# Substitutions in a minibinder against a Mucilaginibacter DUF4926 protein

The target is a DUF4926 domain-containing protein from Mucilaginibacter.

Target sequence: MNPDELTGLTVMVHPLLWDDPAGRTGQIGVITEADRGQYDYLVRFDDKMRAHYSAGALQVLQPPEKLYELMENRATTLSPGVLNDLHTLVLLQRYGSARQFRTAFELVQQHEHLQPLATLSLEEALGEYRGCRVGR

Starting binder sequence: MTRRYRVRAYDRGRLIYEFVAEKTERNGRADYSVSAADRAALASFGITLKPNGRLTPASRRYFFLREEI

Predicted complex (target, then binder):
Amino acid sequence: MNPDELTGLTVMVHPLLWDDPAGRTGQIGVITEADRGQYDYLVRFDDKMRAHYSAGALQVLQPPEKLYELMENRATTLSPGVLNDLHTLVLLQRYGSARQFRTAFELVQQHEHLQPLATLSLEEALGEYRGCRVGR
Amino acid sequence: MTRRYRVRAYDRGRLIYEFVAEKTERNGRADYSVSAADRAALASFGITLKPNGRLTPASRRYFFLREEI
């Protein structure tokens, strides 16, 4: 994975971030610059303002293959509504536009039970998707 | 209203310190009360809180997550 793979990525500022100087917890934006060596990710929001965050301060969507795995492993313990929402998250990601990714995050925000299932921190995602791992 | 948070401080993804912050919110602005011992511990990591308990600008390698208690 290289920095160019992160530019254009839709992220959400961690909703539990303590004392965000930019005041944007829970807001959805797009990474426009990434500097892993400086631990610095520049995120642009809908008002066209930008703010810097660490990878741990940002959340990404669980990839479709992980969501499918969750749906299969938890089919008997999750409600039909949650399973339908997880499937919707898969479909939105497969279309792949920033708009669809934003819609996916908005669905997650509207359904508190989806948040721990459907998101992980960018830092965690980068640890799982380092250059020797090709997750799709 | 006054709320208490357990705050976990991370350095490049590793938990380095945990403390309690009491939030006071007035007109949409939040201030925090953090003990002197916790302020000193944070300072030993290079993390400085303002007198009102908010973070000063710091290295992007740190991030803080809250949990209401």

All structures and effects on binding described here are computed, reflecting a model's assessment of the interface rather than any measurement.

1. The first variant changes binder Gly13 to Asn. In the starting design, the initial reference, this loop glycine hydrogen-bonds through its backbone to target Glu123. The substitution is predicted to be tolerated, with no real gain, and the reference stays. Asn13 rests against Glu123 instead, while binder Arg12 gains a hydrogen bond to target Tyr39, probably an even exchange.

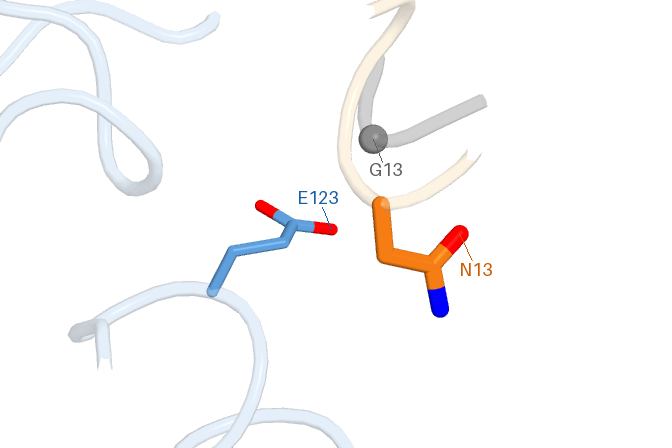
Gly13 to Asn beside target Glu123, with the old side chain in gray, the new one in orange and target residues in blue. Here and below, any dashes link polar atoms that lie close in one sampled model; a bond that most other predictions lack is treated as absent in the text.

2. This variant combines Arg12 to Tyr, Leu55 to Ile and Arg66 to Ile. Arg12 touches target Tyr39, Leu55 lies against target Trp18 and Asp19, and Arg66 hydrogen-bonds to the target backbone from Pro15 to Leu17. Computed binding goes down sharply. The model finds no reliable placement for the binder, so no single substitution can be blamed.

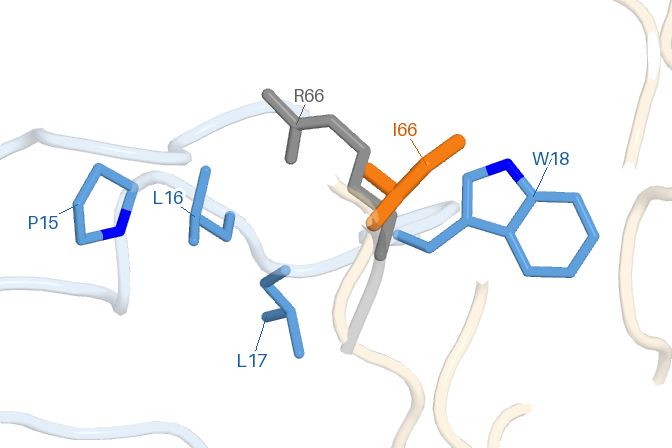
Arg66 to Ile with target Pro15, Leu16, Leu17 and Trp18.

3. Next come Arg60 to Lys, Tyr62 to Ile and Leu65 to Trp. Arg60 forms a salt bridge with target Asp40, Tyr62 grazes target Ser54, and Leu65 sits against target His14 and Leu17. The calculation strongly disfavors the set and yields no dependable complex. Tryptophan may be too bulky for the leucine's site, but that is untested alone.

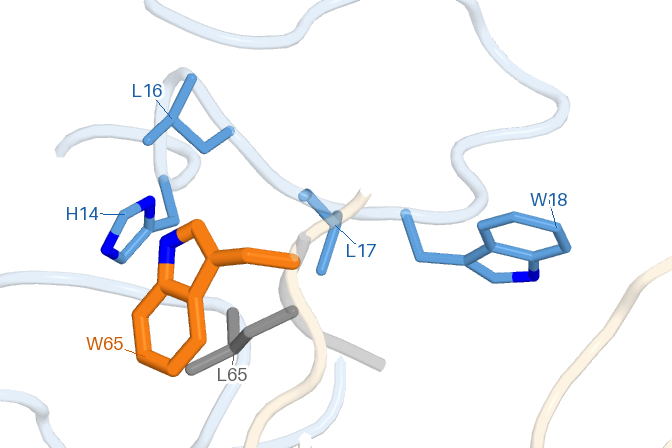
Leu65 to Trp with target His14, Leu16, Leu17 and Trp18.

4. Three strand positions change: Tyr32 to Arg, Leu55 to Arg and Phe63 to Gln. The first two contact target Trp18 and Asp19, and Phe63 covers target Gly56. The variant is predicted to be very damaging, and its binding mode is uncertain. Replacing this much hydrophobic surface with polar groups plausibly undermines the packing.

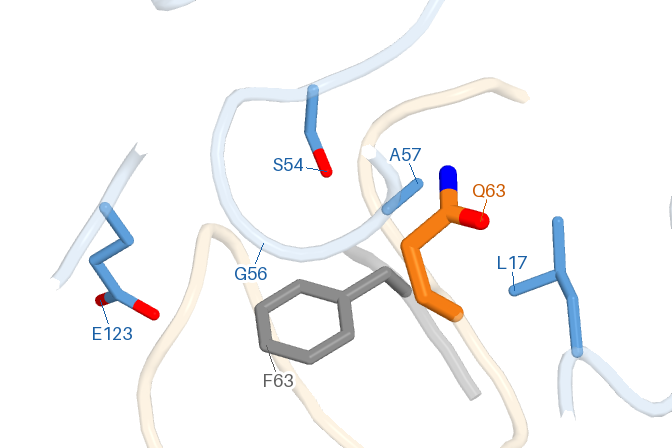
Phe63 to Gln with target Leu17, Ser54, Gly56, Ala57 and Glu123.

5. Val7 to Thr and Tyr32 to Leu alter residues touching target Trp18, while Leu65 to Lys alters one against target His14 and Leu17. The result is far inferior by the score, and the starting design remains the reference. No trustworthy pose emerges, though added polarity at hydrophobic contacts is a possible cause.

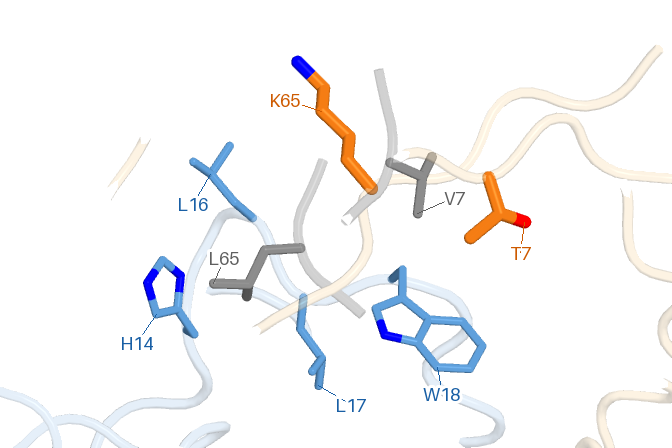
Leu65 to Lys and Val7 to Thr with target His14, Leu16, Leu17 and Trp18.

6. Gly13 to Asn is joined by Leu55 to Trp and Pro57 to Arg. Gly13 bonds to target Glu123, Leu55 contacts target Trp18 and Asp19, and Pro57, in a loop, has no stable partner. The combination is predicted to strengthen binding and becomes the reference. Asn13 hydrogen-bonds to Glu123, Trp55 keeps the leucine's contacts, and Arg57 forms a salt bridge with Asp19 and a hydrogen bond to its backbone. The pose shifts, giving binder Gly53 a backbone hydrogen bond to Trp18 and drawing binder Phe19 away from it. The new charge pair is a plausible contributor, though this variant does not isolate it.

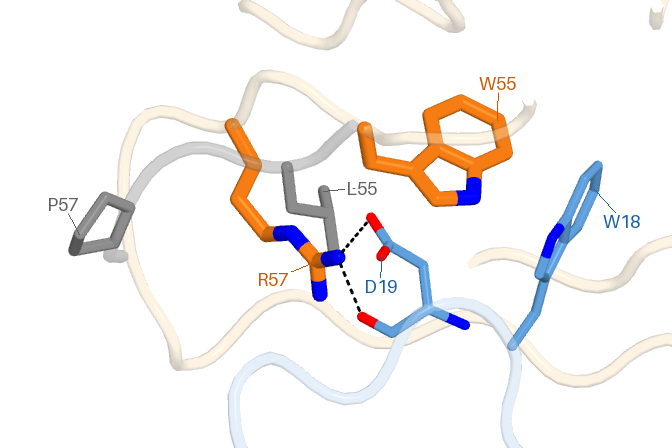
Leu55 to Trp and Pro57 to Arg with target Trp18 and Asp19.

7. Asn13 to Tyr replaces the residue that now hydrogen-bonds to target Glu123. Computed binding goes down, and the reference keeps Asn. The tyrosine touches Glu123 and target Tyr39 but makes no hydrogen bond. Since glycine and asparagine both serve here, a small residue may simply fit this loop better.

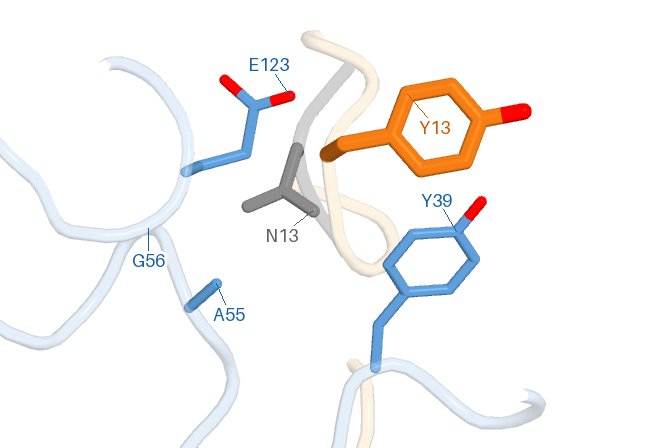
Asn13 to Tyr with target Tyr39, Ala55, Gly56 and Glu123.

8. Arg61 to His changes a loop residue that only brushes target Ser54. It is predicted to be advantageous and is carried forward. His61 lightly touches target Gln38 and Ser54, and binder Arg60 stops packing against target His52. These contacts do not explain the gain.

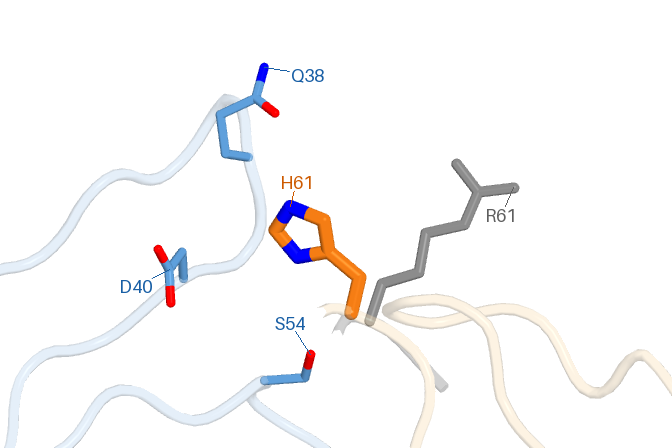
Arg61 to His with target Gln38, Asp40 and Ser54.

9. This variant makes Asn13 to Asp, Arg57 to Lys and Phe63 to Val. Asn13 touches target Tyr39 and Glu123, Arg57 pairs with target Asp19, and Phe63 spans target Leu17, Ser54, Gly56 and Ala57. The set is predicted to weaken binding greatly. Asp13 gains hydrogen bonds to target Ser121 and the Glu124 backbone, but sits near Glu124's like charge. Lys57 lets go of Asp19 despite being positive, and Val63 reaches only Gly56. Repulsion, lost pairing and reduced packing could all contribute.

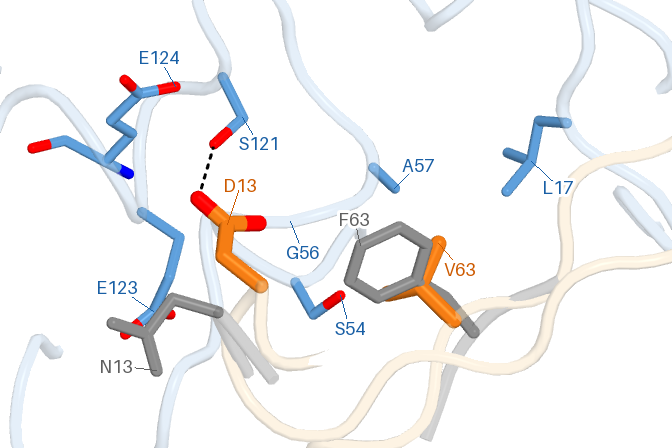
Phe63 to Val and Asn13 to Asp, with the old binder laid onto the new pose, beside target Leu17, Ser54, Gly56, Ala57, Ser121, Glu123 and Glu124.

10. Gly53 to Ala, Phe64 to Glu and Arg66 to Tyr all concern backbone hydrogen bonds, made by Gly53 and Phe64 to target Trp18 and by Arg66 to target Leu16. The variant is heavily disfavored by the calculation. The binder adopts another pose, in which Ala53 has no partner, Glu64 bonds to target Ser54, and Tyr66 meets target His14, Leu17 and Gly56. These contacts apparently cannot replace the original backbone pairing.

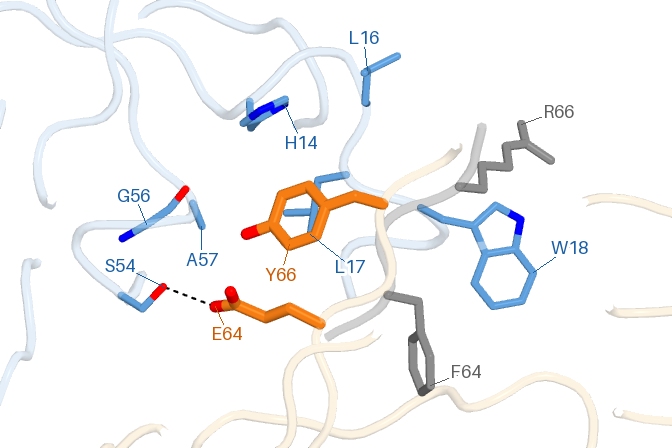
Arg66 to Tyr and Phe64 to Glu with target His14, Leu16, Leu17, Trp18, Ser54, Gly56 and Ala57.

11. Tyr17 to Arg and Asp31 to Thr lie in binder strands and Ala58 to Pro in a loop, all without lasting target contact. The variant is superior by the score and becomes the reference. The new residues also stay clear of the target, although binder Arg60 regains its packing on target His52. An indirect effect on the binder's shape is possible, but the contacts leave the cause open.

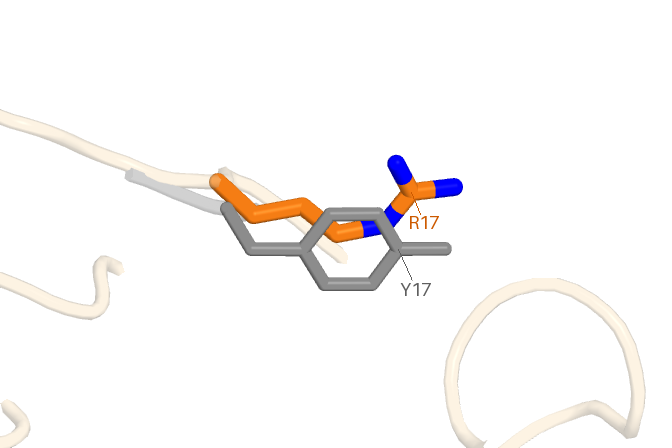
Tyr17 to Arg, with no target residue near enough to draw.

12. Here the substitutions are Arg8 to Tyr, Arg54 to Tyr and Arg66 to Pro. Arg8 skims target Leu16, Arg54 forms a salt bridge with target Asp19, and Arg66 pairs backbones with Leu16. Computed binding falls steeply. Tyr8 makes no stable contact, Tyr54 touches Asp19 without a charge to offer, and Pro66, lacking an amide hydrogen, loses the backbone bond. Either polar loss could be responsible.

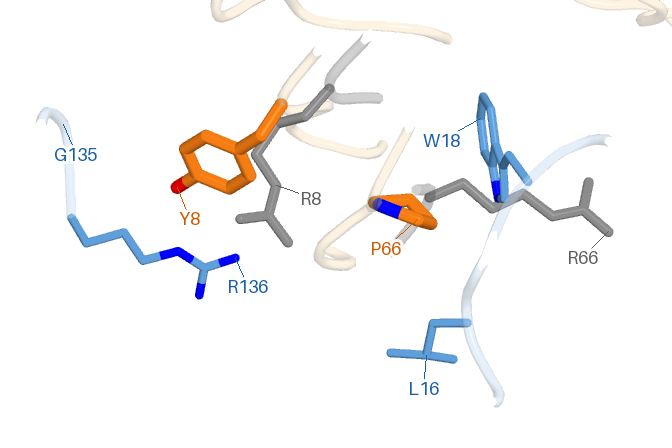
Arg66 to Pro and Arg8 to Tyr with target Leu16, Trp18, Gly135 and Arg136.

13. Trp55 to Phe accompanies Arg57 to Pro and His61 to Arg. Trp55 lies against target Trp18 and Asp19, Arg57 holds Asp19 and touches target Pro21, and His61 is peripheral. The calculation finds this severely damaging. Phe55 still meets Trp18 and Arg61 reaches target Tyr39, but Pro57 contacts nothing and binder Leu49 leaves Trp18. Losing the salt bridge and undoing variant 8 are both likely costs.

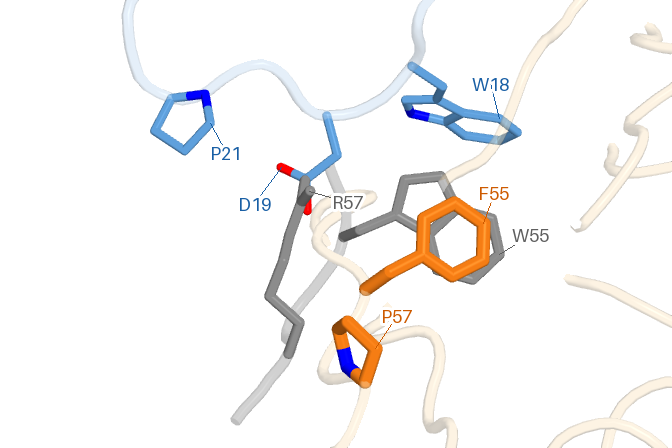
Trp55 to Phe and Arg57 to Pro with target Trp18, Asp19 and Pro21.

14. Arg60 to Leu replaces a loop residue that forms a salt bridge with target Asp40 and a hydrogen bond with target His52. Predicted binding is essentially unchanged, and the reference retains Arg. Leu60 gives up both partners and rests on target Pro21. The polar contacts may be worth little, or the hydrophobic one may compensate.

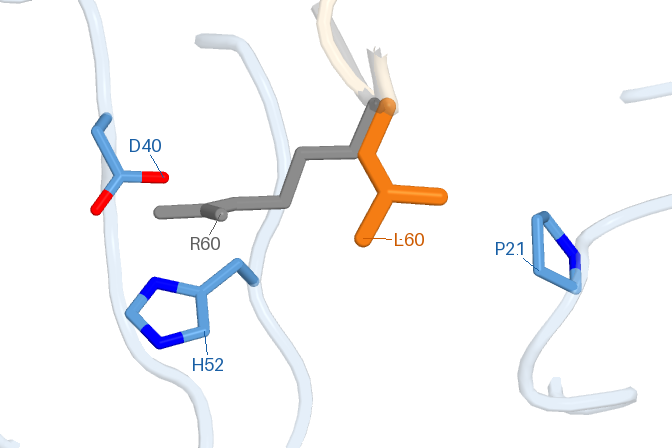
Arg60 to Leu with target Pro21, Asp40 and His52.

15. Trp55 to Leu restores the starting residue at the strand position facing target Trp18 and Asp19. It is predicted to be neutral and is not adopted. Leu55 preserves the packing on Trp18 and the backbone hydrogen bond to Asp19, although binder Gly53 loses its bond to Trp18. The large ring seems unnecessary.

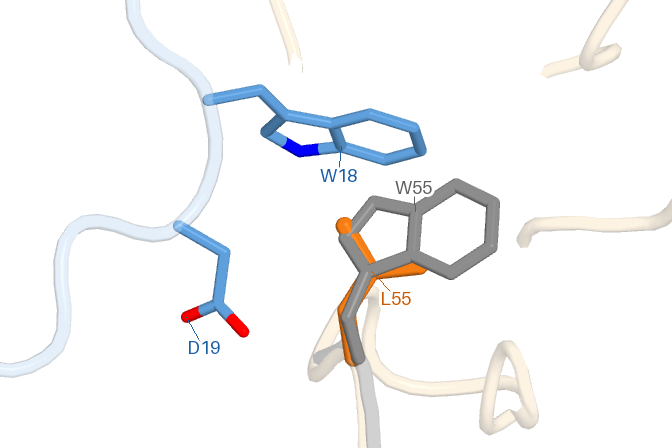
Trp55 to Leu with target Trp18 and Asp19.

16. Arg57 to His alters the residue engaging target Asp19 and Pro21. This lone substitution is predicted to weaken binding substantially. His57 has no steady partner, probably because it is shorter and mostly uncharged. Lysine and proline also failed to engage, which suggests that arginine's reach and guanidinium group both matter.

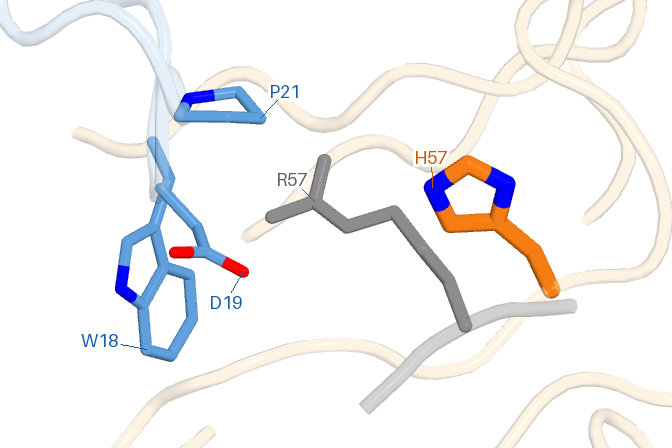
Arg57 to His with target Trp18, Asp19 and Pro21.

17. Trp55 to Phe, beside target Trp18 and Asp19, now appears alone. The calculation rates it level with the reference, which stays. Phe55 keeps the packing and the backbone hydrogen bond, so the loss in variant 13 more likely arises at positions 57 and 61.

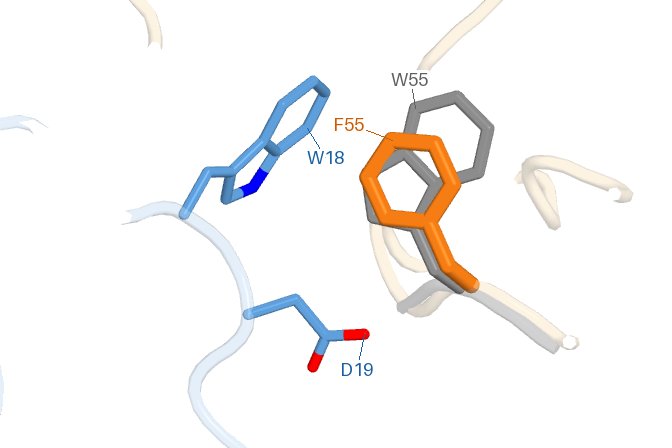
Trp55 to Phe with target Trp18 and Asp19.

18. This variant combines Leu49 to Glu, Arg60 to Tyr and Arg66 to Leu. Leu49 touches target Trp18, Arg60 binds target Asp40 and His52, and Arg66 pairs with the target Leu16 backbone. It is inferior by the score. Leu66 maintains that pairing and Tyr60 only packs against His52, while Glu49 and binder Ala21 and Gly53 lose contact with Trp18. A looser hold on that tryptophan is a reasonable explanation.

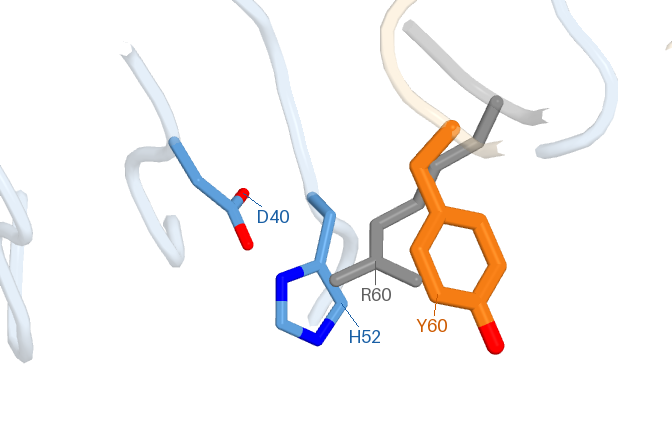
Arg60 to Tyr with target Asp40 and His52.

19. Leu49 to Ala shortens a strand side chain that lies against target Trp18. The calculation disfavors it. Ala49 no longer reaches the ring, and new packing by binder Phe64 evidently does not compensate. As with glutamate here, the missing hydrophobic contact is the likely cost.

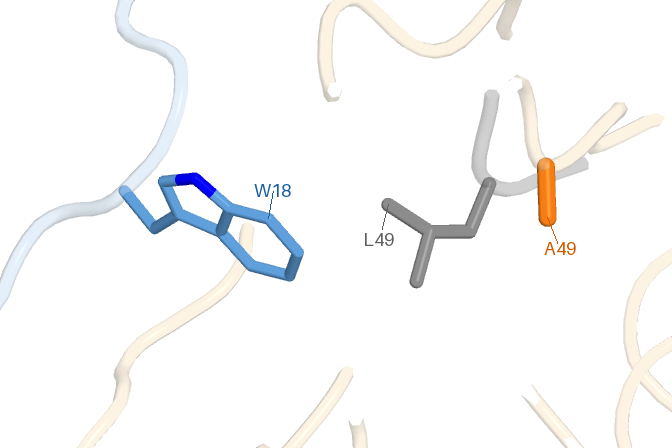
Leu49 to Ala with target Trp18.

The best design overall is variant 11, which is predicted to bind far better than the start, with a confidently modelled interface. It carries Gly13 to Asn, Tyr17 to Arg, Asp31 to Thr, Leu55 to Trp, Pro57 to Arg, Ala58 to Pro and Arg61 to His.

Final binder sequence: MTRRYRVRAYDRNRLIREFVAEKTERNGRATYSVSAADRAALASFGITLKPNGRWTRPSRHYFFLREEI

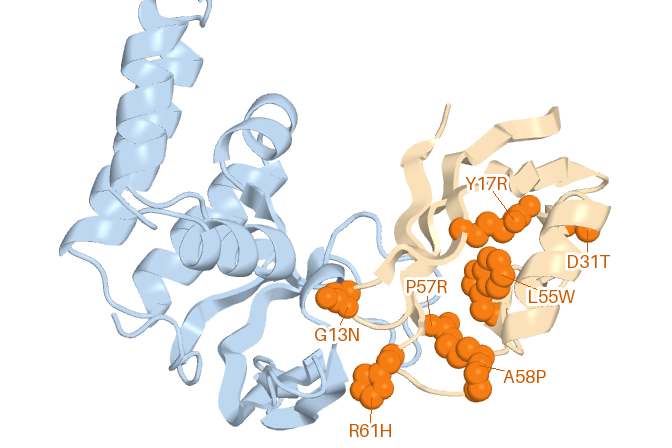
The whole final complex, with the target in pale blue, the binder in pale orange and side chains that differ from the start as orange spheres.

The predictions favor a binder built around the target loop from Leu16 to Asp19. Target Trp18 is enclosed by binder Val7, Ala21, Tyr32, Leu49 and Trp55. Position 49 appears to need a hydrophobic side chain longer than alanine, whereas position 55 accepts Leu, Phe or Trp. Target Asp19 pairs with binder Arg54 and Arg57, and the evidence for arginine is strongest at 57.

Binder Phe64 and Arg66 pair with the target backbone, and Phe63 and Leu65 cover the patch around target Leu17. These are best preserved, although none is varied alone. At the margins, the calculation prefers His to Arg at binder position 61 and Asn to Tyr at 13, and accepts Leu at 60. It argues against shortening Arg57 or Leu49 and, on the weaker evidence of combined substitutions, against proline at 66, polar residues in the hydrophobic contacts, and negative charge near target Glu123 and Glu124.